# Minibinder variants against a Macrococcus DUF3168 protein

A methionine, with its long, flexible, nonpolar side chain, projected from a helix at the binding site of the target, a DUF3168 domain-containing protein from Macrococcus. All structures here were computed, so every effect on binding is a prediction and not a measurement.

Target sequence: MKSPRQQLYDEVFSSISMLGYQVYDLLPMSEVPYPFIVLKHSLTDYRSTQKLNRDMIVTLNVDTWHLAEDRGLHDKTMFQIEQLLIDFQLSDTYGLKVKRINVTEVTDRTTNDELLHGSIEVTYQIN

Starting binder, 78 residues: MILSPEQIRRAAPEAYEFFRERGFSEDEADEIVSKGTELLRLLRLFPDVDPEELKRNLEKSLPKERAEALLEFMRRNQ

This is the structural model for those sequences.
Amino acid sequence: MKSPRQQLYDEVFSSISMLGYQVYDLLPMSEVPYPFIVLKHSLTDYRSTQKLNRDMIVTLNVDTWHLAEDRGLHDKTMFQIEQLLIDFQLSDTYGLKVKRINVTEVTDRTTNDELLHGSIEVTYQIN
Amino acid sequence: MILSPEQIRRAAPEAYEFFRERGFSEDEADEIVSKGTELLRLLRLFPDVDPEELKRNLEKSLPKERAEALLEFMRRNQ
């Protein structure tokens, strides 16, 4: 049986993939075509909100990589994923609330290509 | 809304039965129904996305026979 954290990760991964994106669970070790997306779990925290209950606080990171020449596509990708994450609903009995979402963009010149690296950090409360 | 396979079976027994009649196992039918629910949610959330693109992407994420069965069910129940 999957943990709520694992179910959240899997469902977000599946939804991004179904929208047509190449999604990985780790930064690819070999060269892959741009654009691509990396979905990572970065943090799990527990809070006692009632005597025997604990709320799970989960942070996911979505990192997008586009060639800098594809700024229009990059913006569309980022906006679509933001909307998916804000309105996301978990399929099981667990409740899901967005606590925070942070979006950043950096031009990355560490490779031979100039890249747009988008980063979406979303924090959910699962109860 | 994406539901668990058990919840989907209770809420939409006709869909589950359609896949079972086509020879899919309980686990396969559960997966097909879950993917169909996910597709419908994405269609509602992103009405400006071409439904045919989402269906093509579904075909990449499921074995061909399962994707074809799901798309046939959706055509019959539109």

The methionine, target M18, was surrounded by binder E38, L39 and L42 from helix 2 and N57 from helix 3. Binder L45 and F46 extended the interface to a second helical stretch of the target, from Q80 to D87. Each variant was made from and compared with the current lead, initially the starting binder. All mutations were in the binder.

1. The mutation L to M at position 39 replaced a helix 2 leucine that rested against target M18. The complex was predicted to be about as stable as before, and leucine was kept. The new methionine also touched M18, as binder L54 now did, suggesting that either nonpolar side chain could cover this spot.

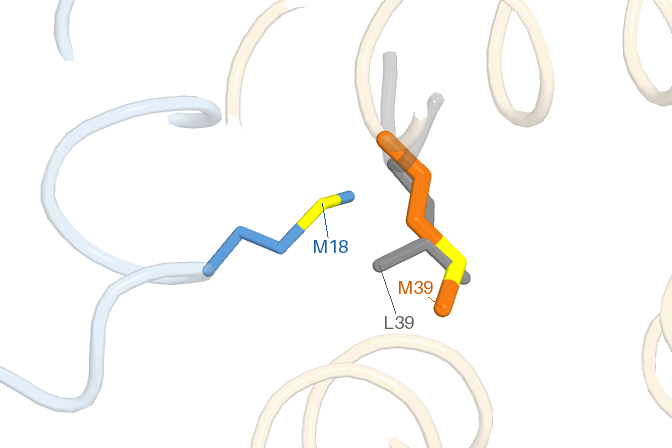
L to M at position 39 beside target M18, with the old side chain gray, the new one orange and target residues blue. Only one of the repeated predictions is pictured each time, with dashes for its possible hydrogen bonds; the description keeps to bonds found in a majority of the models.

2. R to I at position 41 removed a helix 2 arginine that only grazed target Q89. The variant was predicted to lose much of its affinity and was set aside. It could not be placed reliably on the target, and the arginine's faint contact did not explain so large a loss.

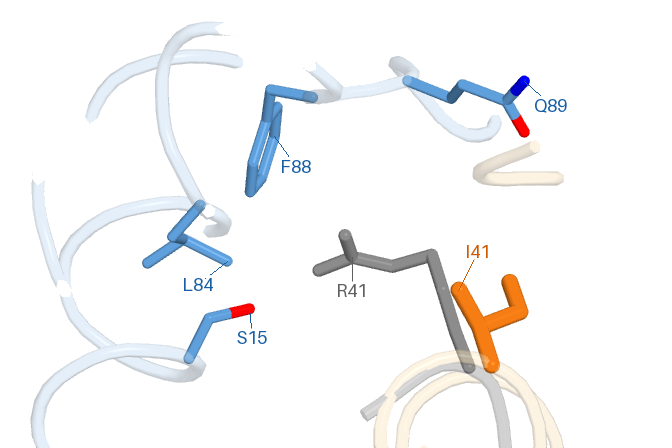
R to I at position 41, overlaid on the earlier pose near target S15, L84, F88 and Q89.

3. L to K at position 54 changed a helix 3 leucine that lay against target L19. Under this mutation, predicted binding was far worse, and leucine stayed. No dependable bound arrangement emerged. A charged amine was probably a poor partner for the target's leucine, since it would have to shed water with nothing to bond to in return.

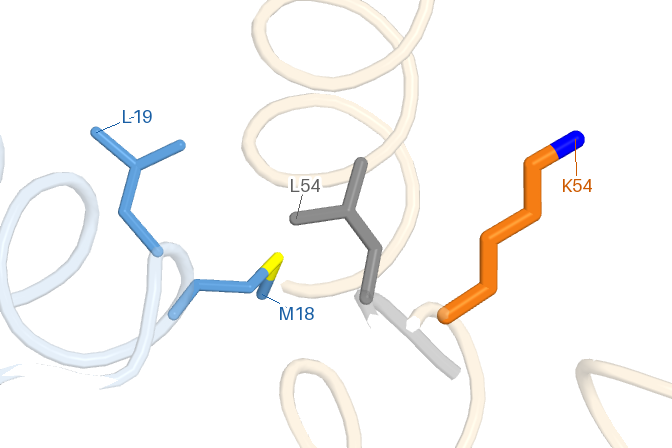
L to K at position 54, overlaid on the earlier pose beside target M18 and L19.

4. E to A at position 38 was paired with L to R at position 42. The glutamate had hydrogen-bonded to target S14 and S15 and touched M18, while the leucine had covered S15, M18 and L19. With both mutations, the complex was expected to be far less stable, and neither was kept. The binder's placement became uncertain. Arginine in a largely nonpolar patch was a plausible cause, though its effect could not be separated from the alanine's.

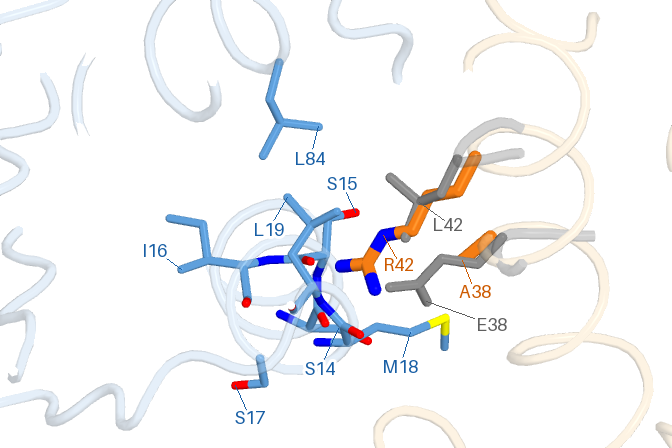
E to A at position 38 and L to R at position 42, overlaid on the earlier pose near target S14, S15, M18 and L19.

5. N to T at position 57 altered a helix 3 asparagine that leaned on target M18 and hydrogen-bonded to its backbone. The variant lost a great deal of predicted affinity and was dropped. Its contacts could not be assigned, but the shorter, branched threonine may have been unable to reach that backbone.

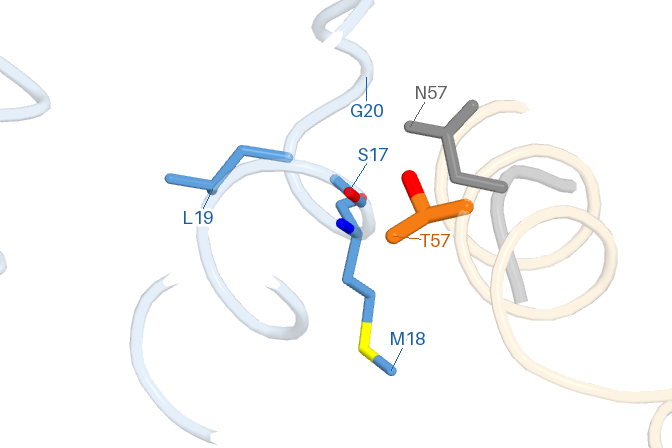
N to T at position 57, overlaid on the earlier pose along target S17 to G20.

6. F to V at position 46 came with N to L at position 57. The phenylalanine, in a loop, had spanned target L19, Q80, Q83 and L84, and the asparagine had held the M18 backbone. Modelled binding was far worse, so the current lead stood. No trustworthy complex resulted. Valine covers less surface and a leucine side chain cannot hydrogen-bond, so either change could have contributed.

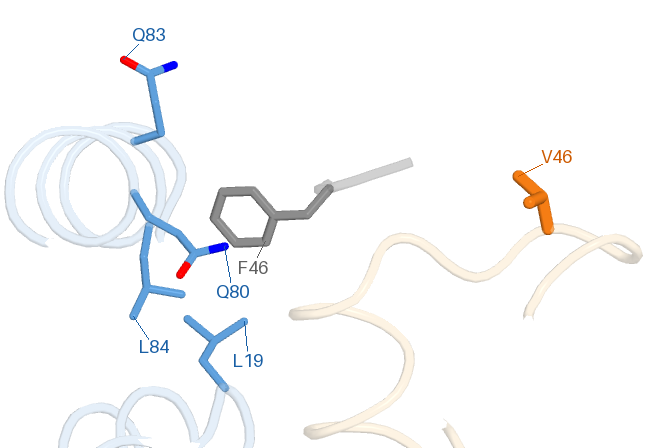
F to V at position 46, overlaid on the earlier pose among target L19, Q80, Q83 and L84.

7. L to F at position 54 put an aromatic ring in place of the leucine touching target L19. The complex was predicted to be less stable, and the mutation was not retained. The bound geometry was uncertain. The loss was smaller than with lysine, perhaps because the ring was suitably nonpolar but too bulky.

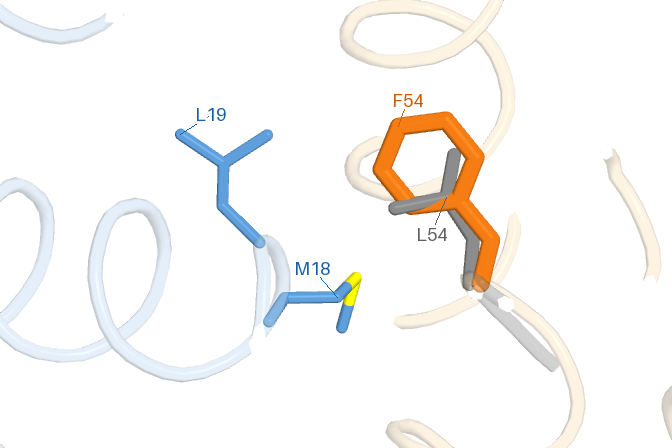
L to F at position 54 beside target M18 and L19.

8. K to L at position 35 replaced a helix 2 lysine that hydrogen-bonded to target S14. The variant was expected to lose much of its affinity and was not taken further. It had no reliable placement. Leucine could not bond to the serine hydroxyl, which may have mattered in this version of the interface.

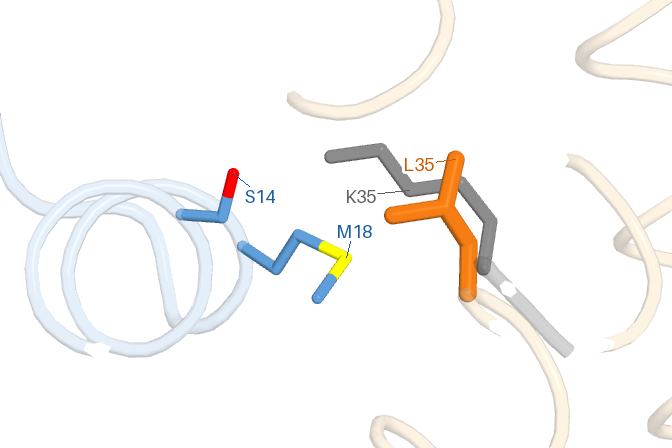
K to L at position 35 near target S14 and M18.

9. P to E at position 5 changed a helix 1 proline that had no consistent contact with the target. Predicted binding was far better, and this variant became the current lead. The glutamate merely brushed target Q89. Elsewhere, binder S34 gained a hydrogen bond to target S91 and binder R41 settled against Q89, while binder E38 lost some contact with target S14 and S15 and lay close to the like-charged target E11. Proline lacks the backbone hydrogen that helices use for bonding, so its removal may have helped indirectly by altering how the helices sat.

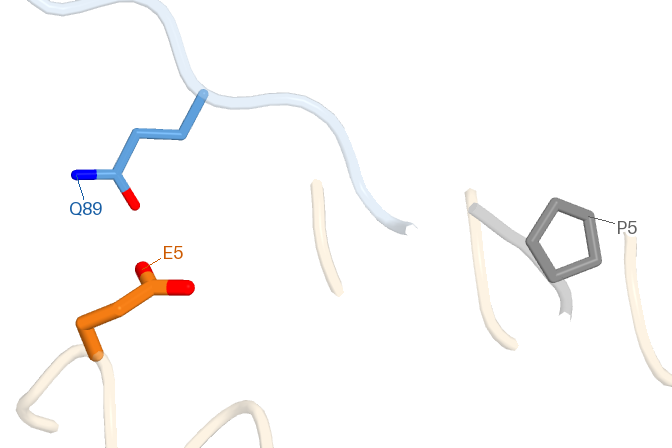
P to E at position 5 near target Q89, with the old binder overlaid on the new pose.

10. F to R at position 46 exchanged the ring lying across target L19, Q80, Q83 and L84 for a charged side chain. The computed complex was far less stable, and phenylalanine stayed. The new contacts could not be established. This single mutation suggested that the two target leucines favored a broad nonpolar partner.

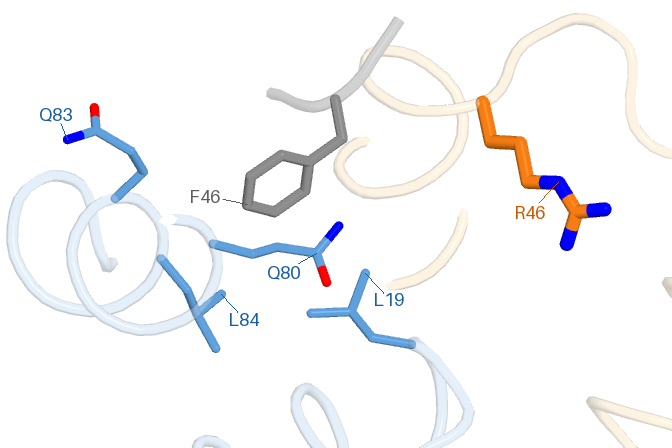
F to R at position 46, overlaid on the earlier pose among target L19, Q80, Q83 and L84.

11. R to S at position 41 was combined with L to F at position 58. In the current lead, the arginine rested on target Q89 and bonded to the L90 backbone, while the helix 3 leucine scarcely reached target M18. The variant's predicted affinity fell sharply, and both mutations were discarded. No clear binding mode remained. Lost loop contacts, crowding by the ring, or both could have been responsible.

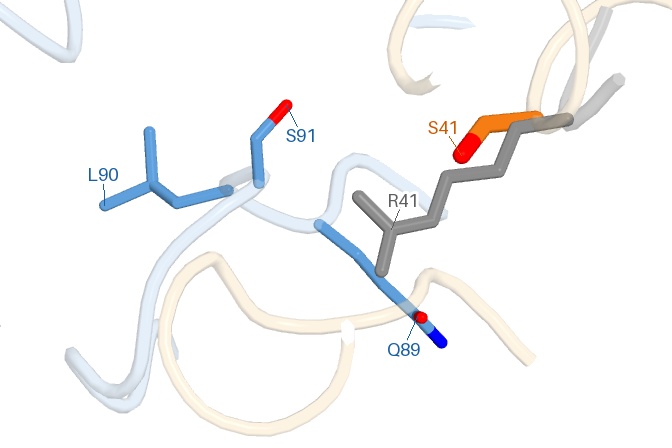
R to S at position 41, overlaid on the earlier pose near target Q89, L90 and S91.

12. E to I at position 38 replaced the glutamate that bonded to target S14 but sat near the negative charge of target E11. Under this mutation, predicted binding was better, and the variant became the current lead. Isoleucine fitted against target E11, S15 and M18, although binder S34 lost its bond to target S91. Relief of charge repulsion and added nonpolar packing probably outweighed the lost hydrogen bonds.

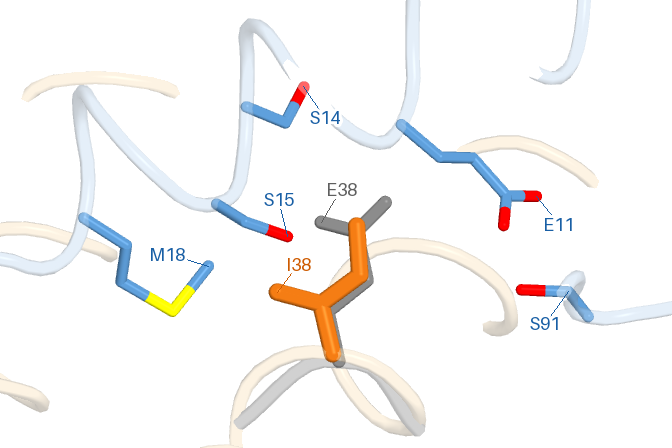
E to I at position 38 among target E11, S14, S15, M18 and S91.

13. L to V at position 42 accompanied F to N at position 46. The leucine had covered target S15, M18 and L19, and the phenylalanine had bridged L19 to Q80, Q83 and L84. The complex was predicted to be far less stable, and the current lead was unchanged. The binder could not be positioned with confidence. Shrinking both side chains and making one polar likely thinned the hydrophobic center, though their separate shares were unknown.

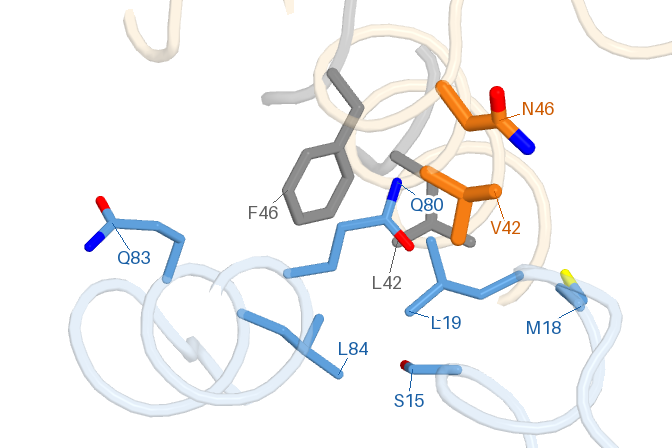
L to V at position 42 and F to N at position 46, with target S15, M18, L19, Q80, Q83 and L84.

14. L to F at position 39 was made with R to N at position 41. The leucine had touched target M18, and the arginine had rested on target Q89 and bonded to the Q89 and L90 backbone. The variant was predicted to gain affinity and became the current lead. The ring lay against M18, while the asparagine only skimmed Q89. Binder S34 gained a bond to target E11, and binder L54 shifted from target L19 to M18. Binder K35 lost its bond to target S14, and binder L45 its contact with target L84. Fuller enclosure of M18 may have offset the losses, but neither mutation could be credited alone.

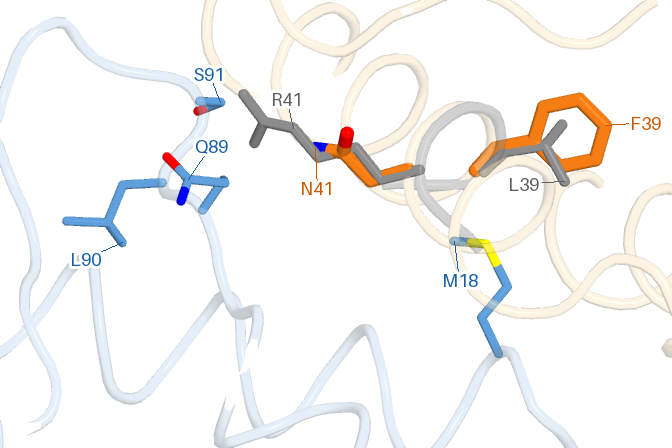
L to F at position 39 and R to N at position 41, with target M18, Q89, L90 and S91.

15. L to V at position 54 shortened the leucine now resting on target M18. Predicted binding was essentially unaffected, and leucine was retained. Valine kept the M18 contact. Together with the lysine and phenylalanine variants, made in an earlier background, this suggested a preference for a modest aliphatic side chain.

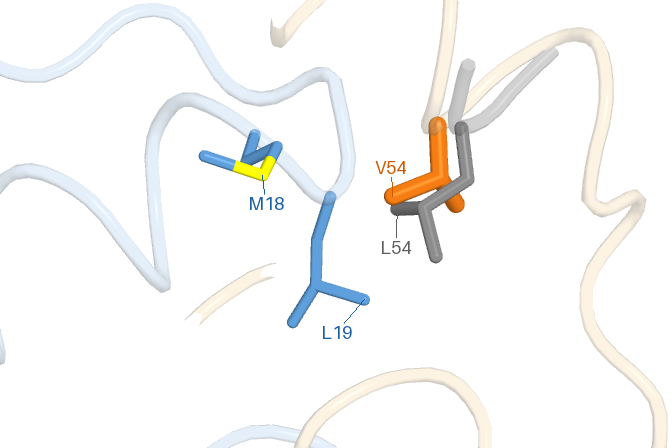
L to V at position 54 beside target M18 and L19.

16. F to Y at position 39 added a hydroxyl to the ring against target M18. The complex was expected to be about as stable as before, so phenylalanine stayed. Tyrosine made the same contact, and its hydroxyl apparently neither helped nor interfered.

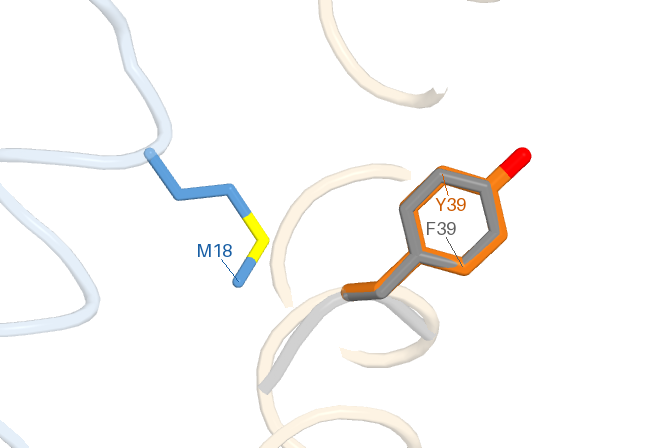
F to Y at position 39 beside target M18.

The best design overall was variant 14, predicted to bind far better than the start and modelled with a confident interface. It carried P to E at position 5, E to I at position 38, L to F at position 39 and R to N at position 41.

Final sequence: MILSEEQIRRAAPEAYEFFRERGFSEDEADEIVSKGTIFLNLLRLFPDVDPEELKRNLEKSLPKERAEALLEFMRRNQ

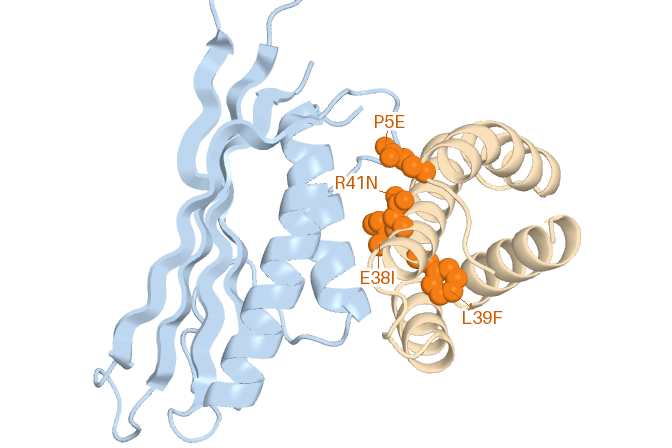
The whole final complex, with the target pale blue, the binder pale orange and side chains that differ from the start as orange spheres.

The predictions favored a nonpolar enclosure around target M18 and L19. On the binder, that meant isoleucine at 38, leucine at 42, leucine or valine at 54, and phenylalanine at 46 reaching across to target Q80, Q83 and L84. Position 39 was more tolerant, with methionine matching leucine and tyrosine matching phenylalanine.

Around this center, the favored binder residues were polar: N57 bonding to the target M18 backbone, K35 beside target S14, and E5, which bonded to target Q89 in the final model. Position 41 carried arginine or asparagine in the favored designs. The predictions argued against proline at 5, leucine at 35, a negative charge at 38 near target E11, isoleucine at 41, arginine at 46, lysine or a bulky ring at 54, and threonine at 57. Smaller side chains at 42 and 46, and arginine at 42, also fared poorly, though they were tried only alongside other mutations.